The binder covers a surface of a BolA family transcriptional regulator from Pseudomonadota where a helical face runs alongside an exposed β-strand. The structures and effects described here come from computation and have not been tested by experiment.

Target: MNPEQITQLIQSAIPDADVSVSSDDNVHFTATVISSSFENLSLIDRHKMIYASLGDNMKQEIHALSIDARTPDS

Starting binder: RRFRVKALVVRKDGGEERTATVEARSDKSGKSLTLKVDDENDPKFTVAEFKFDEAIDARSFLDALRWFVQARFGGDDDYRLEIESFEELD

The 90-residue minibinder pairs its fourth strand with the target's strand and sets its first helix against the helical face. Each variant is made from, and compared with, the baseline, meaning the best design so far. All mutations are in the binder.

Changing phenylalanine 52 to leucine is expected to hurt. In the loop after the pairing strand, the ring rests against the target's Leu43, Ile44 and His47, whereas leucine reaches only Leu43. Nearby hydrogen bonds also disappear, suggesting that the broad ring steadies this loop.

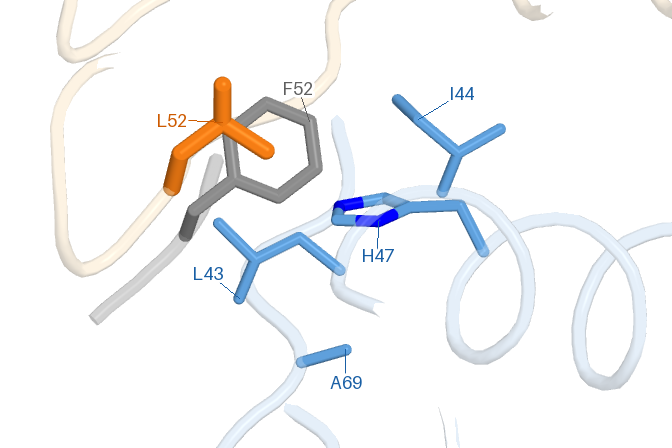
Phenylalanine 52 to leucine beside target Leu43, Ile44, His47 and Ala69, with the old side chain gray, the new one orange and the target blue. In every panel, a dashed line is a polar contact in that particular model; the text goes by what most predictions agree on, which may be fewer bonds.

A variant combining glutamate 49 to tryptophan, phenylalanine 52 to alanine and alanine 71 to arginine is predicted to bind more weakly. Position 49 loses its backbone bonds to the target's Leu65 and Ile67, and Ala52 touches only the target's Ile44. The arginine finds new contacts, but these apparently cannot offset the disrupted strand pairing.

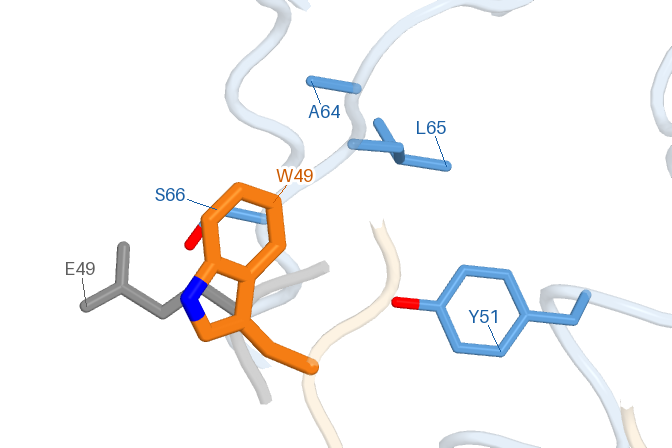
Glutamate 49 to tryptophan, with target Tyr51, Ala64, Leu65 and Ser66.

Phenylalanine 68 to isoleucine, in the binder's helix, is predicted to be harmful. Isoleucine meets the target's Tyr51 where phenylalanine had no steady contact, but the binder's Trp67 loses its hold on that same tyrosine. One contact may simply be displacing another.

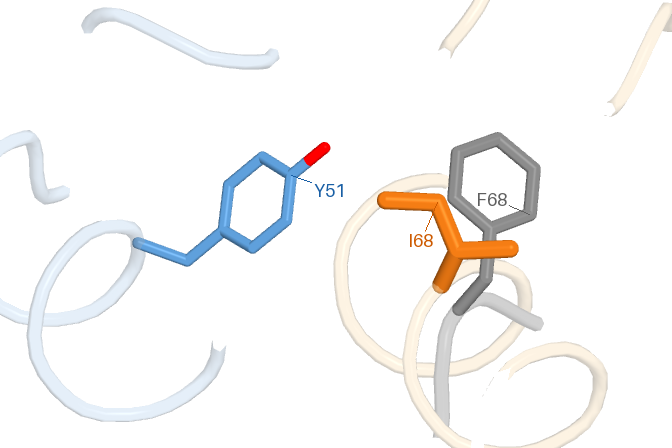
Phenylalanine 68 to isoleucine, with target Tyr51.

Together, alanine 48 to asparagine, aspartate 53 to alanine and glutamate 54 to arginine are expected to hurt greatly. The aspartate forms a salt bridge with the target's Arg46 and hydrogen bonds with its Thr71 and Ser74, none of which alanine can replace. That loss probably outweighs the asparagine's new bond to target Tyr51, though position 54 also loosens its contact with target Leu43.

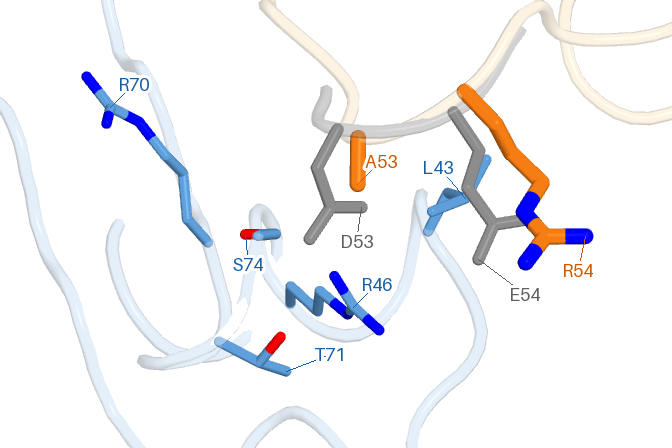
Aspartate 53 to alanine and glutamate 54 to arginine, with target Leu43, Arg46, Arg70, Thr71 and Ser74.

With lysine 51 to arginine, the design is predicted to bind more weakly. This strand residue keeps its charge and still lies against the target's Asp68, but its backbone bond to target Ala69 goes, as do the hydrogen bonds of the binder's Asp53 to Thr71's backbone and Ser74 on the target. Perhaps the bulkier tip shifts the strand's end.

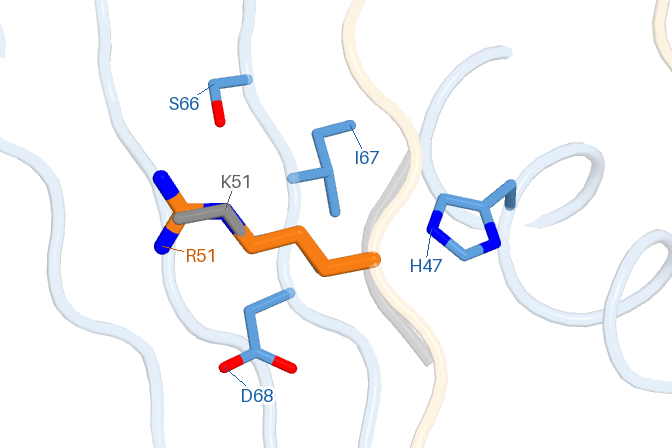
Lysine 51 to arginine, with target His47, Ser66, Ile67 and Asp68.

Lysine 44 to glutamine, glutamate 49 to tyrosine and phenylalanine 52 to isoleucine are predicted to be very harmful as a set. The binder cannot be placed reliably, so there are no new contacts to examine. The variant alters both a strand-pairing residue and the loop's aromatic ring, and either could contribute.

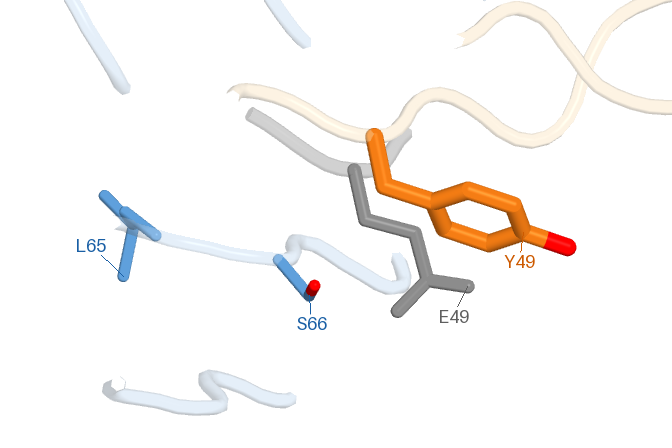
Glutamate 49 to tyrosine, with target Leu65 and Ser66.

The combination of phenylalanine 45 to methionine, threonine 46 to valine and glutamate 49 to arginine is expected to hurt. Methionine abandons the patch formed by the target's Tyr51, Met58 and Ile62, and position 46 loses its backbone bond to target His63. Arginine preserves the pairing at 49 but lacks glutamate's hydrogen bond to target Ser66.

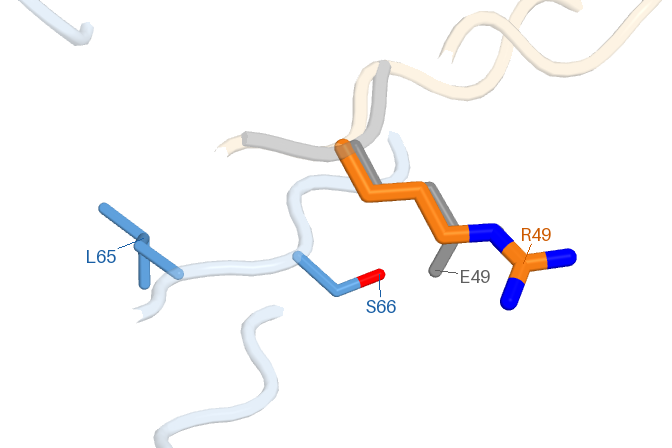
Glutamate 49 to arginine, with target Leu65 and Ser66.

A variant carrying phenylalanine 50 to glutamine, aspartate 53 to asparagine and arginine 72 to aspartate is predicted to bind far more weakly. Its position on the target is uncertain. Plausible causes include removing the ring that covers the target's His47 and Tyr51, and neutralizing the partner of its Arg46.

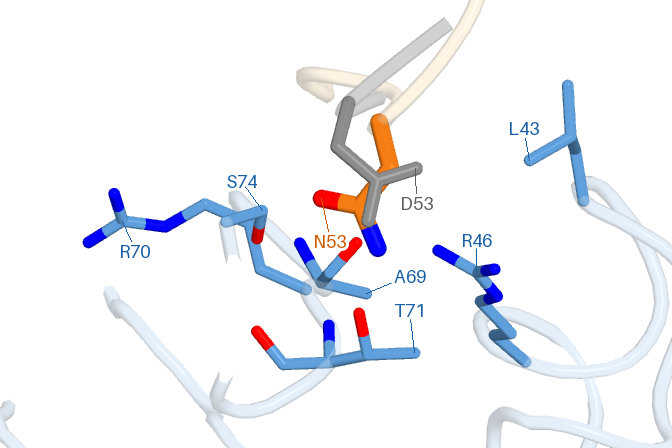
Aspartate 53 to asparagine, overlaid on the earlier design's pose, with target Leu43, Arg46, Ala69, Arg70, Thr71 and Ser74.

Threonine 46 to valine, valine 47 to glutamine and aspartate 53 to glutamate are together predicted to be harmless but no improvement, so the starting design remains the baseline. Positions 46 and 47 keep their backbone bonds, which need no particular side chain. Glutamate retains the salt bridge to the target's Arg46, suggesting that charge matters more than length at 53.

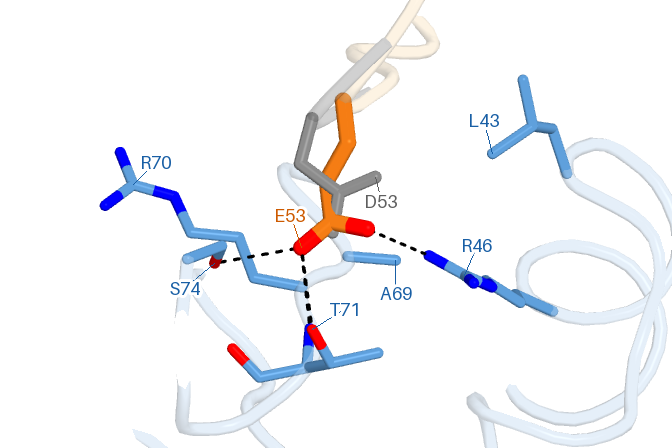
Aspartate 53 to glutamate, with target Leu43, Arg46, Ala69, Arg70, Thr71 and Ser74.

Valine 47 to glutamine, serine 60 to aspartate and aspartate 63 to glutamate are jointly expected to help, and all three enter the baseline. Gln47 keeps valine's contacts, and Asp60 only grazes the target. On the binder's helix, the longer Glu63 now reaches the target's Ile44 and forms a salt bridge with its Lys48, despite the like charge of target Asp45 nearby. This is the likeliest source of the gain, although it is not isolated.

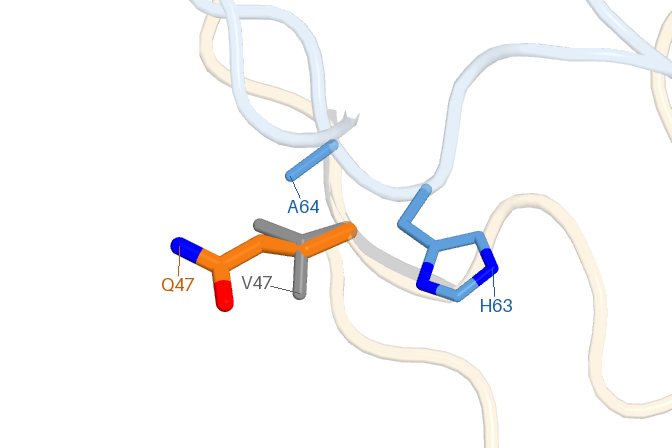
Valine 47 to glutamine, with target His63 and Ala64.

Changing the new glutamate 63 to tryptophan is predicted to be harmful. Tryptophan still touches the target's Ile44 but cannot form the salt bridge to its Lys48. That attraction seems to be worth more than relief from the repulsion of target Asp45.

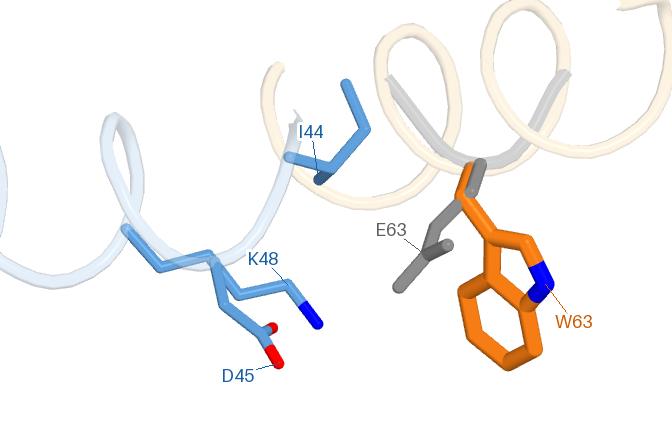
Glutamate 63 to tryptophan, with target Ile44, Asp45 and Lys48.

With glutamate 49 to proline, glutamate 54 to leucine and alanine 55 to asparagine, the binder is predicted to bind much more weakly. No dependable arrangement of the complex emerges. Proline is the natural suspect, because it lacks the backbone amide hydrogen that position 49 uses in strand pairing.

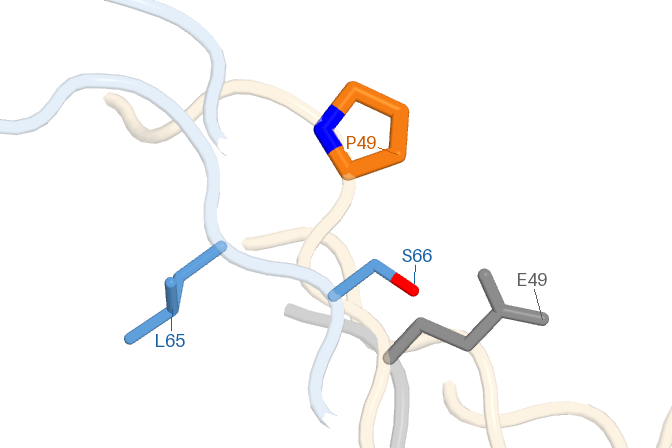
Glutamate 49 to proline, overlaid on the earlier design's pose, with target Leu65 and Ser66.

Phenylalanine 52 to histidine, aspartate 53 to glutamine and glycine 74 to glutamine are expected to hurt severely in combination. The smaller, more polar ring retains only the target's Leu43, and the uncharged Gln53 makes no lasting contact. Gln74 leans on target Lys59, apparently a poor return for loosening the loop.

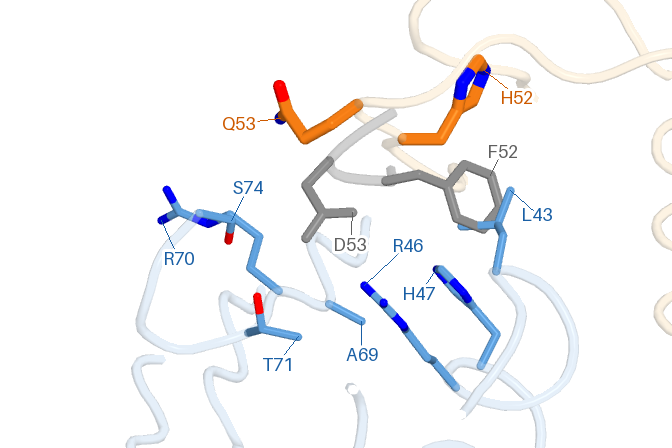
Phenylalanine 52 to histidine and aspartate 53 to glutamine, with target Leu43, Arg46, His47, Ala69, Arg70, Thr71 and Ser74.

A variant with glutamate 49 to asparagine, phenylalanine 50 to tyrosine and arginine 72 to glutamine is predicted to be very harmful. Asparagine preserves the contacts at 49, and tyrosine adds one with the target's Ile67, while the binder's Phe45 and Asp53 lose some of theirs. These modest shifts do not explain so large a decline.

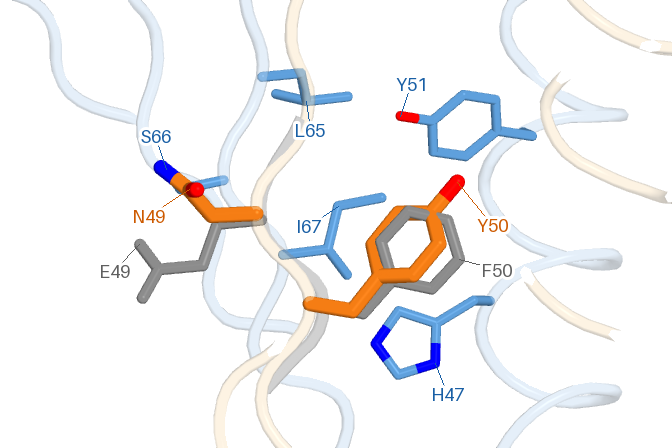
Glutamate 49 to asparagine and phenylalanine 50 to tyrosine, with target His47, Tyr51, Leu65, Ser66 and Ile67.

Alanine 48 to leucine, isoleucine 56 to phenylalanine and arginine 72 to glutamine give a design predicted to bind more weakly. Leucine reaches from the strand to the target's Tyr51, Met58 and Leu65, and Gln72 hydrogen-bonds to that tyrosine. However, the binder's Phe45 loses target Tyr51 and Met58, so the side chains may be competing for one patch.

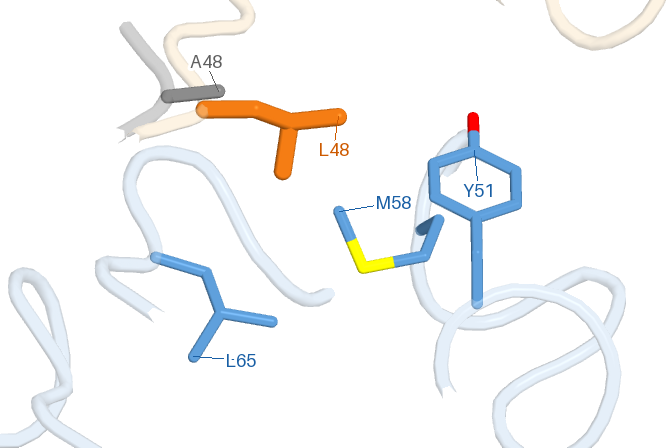
Alanine 48 to leucine, with target Tyr51, Met58 and Leu65.

Phenylalanine 50 to methionine is expected to help, and it joins the baseline. Methionine stays against the target's His47 but gives up the ring's contact with target Tyr51. The contacts alone do not account for the gain, though a flexible, nonpolar chain may fit more easily against the target's helix.

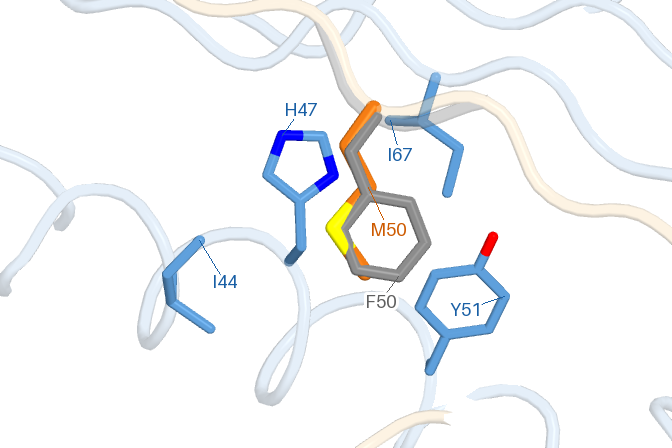
Phenylalanine 50 to methionine, with target Ile44, His47, Tyr51 and Ile67.

Combining alanine 48 to leucine, tryptophan 67 to threonine and phenylalanine 68 to isoleucine yields a variant predicted to bind more tightly, which becomes the baseline. Leu48 meets the target's Met58 and Leu65, while Thr67 keeps tryptophan's partners and adds target Ile44. The binder's Met50, Ile68 and Ala71 gather around target Tyr51 as its own Phe45 withdraws. Leu48 and Ile68 both appeared in weaker variants, so their value probably depends on their neighbors, perhaps on room freed by the smaller residues at 50 and 67.

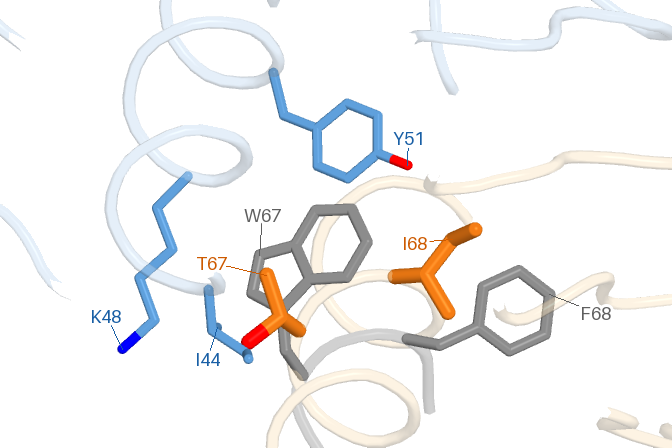
Tryptophan 67 to threonine and phenylalanine 68 to isoleucine, with target Ile44, Lys48 and Tyr51.

Serine 26 to leucine, aspartate 42 to arginine and aspartate 90 to asparagine are predicted to be very harmful together. None of the original residues contacts the target steadily, and afterward Arg42 merely brushes its Gln60. The contacts offer no explanation, and the cause may lie in the binder's own fold or charge.

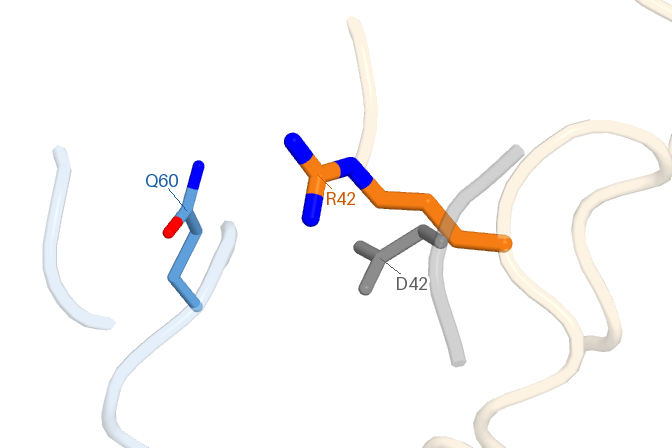
Aspartate 42 to arginine, with the old binder overlaid on the new pose, near target Gln60.

The best design therefore carries Gln47, Leu48, Met50, Asp60, Glu63, Thr67 and Ile68. It is predicted to bind far more tightly than the starting binder, and its interface is modelled with confidence.

Final binder: RRFRVKALVVRKDGGEERTATVEARSDKSGKSLTLKVDDENDPKFTQLEMKFDEAIDARDFLEALRTIVQARFGGDDDYRLEIESFEELD

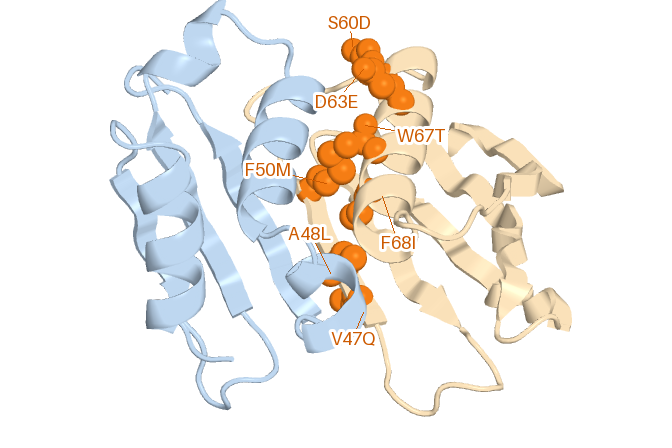
The whole final complex, with the target pale blue, the binder pale orange and side chains that differ from the start as orange spheres.

The predictions favor a binder whose positions 47, 49 and 51 pair through their backbone with the target's His63, Leu65 and Ile67. Valine and glutamine both serve at 47, while Glu49 and Lys51 are best retained. Beyond the strand, the predictions favor phenylalanine at 52, covering the target's Leu43, Ile44 and His47, and an acidic side chain at 53 for its Arg46. Glutamate at 63 supplies a second salt bridge, to target Lys48.

Around the target's His47, Tyr51 and Met58, the preference is for medium-sized, mostly nonpolar side chains: methionine at 50, with Leu48, Thr67 and Ile68 introduced as a group. The predictions argue against proline in the pairing strand, smaller residues at 52, uncharged residues at 53 or 63, and new contacts that come at a neighbor's expense.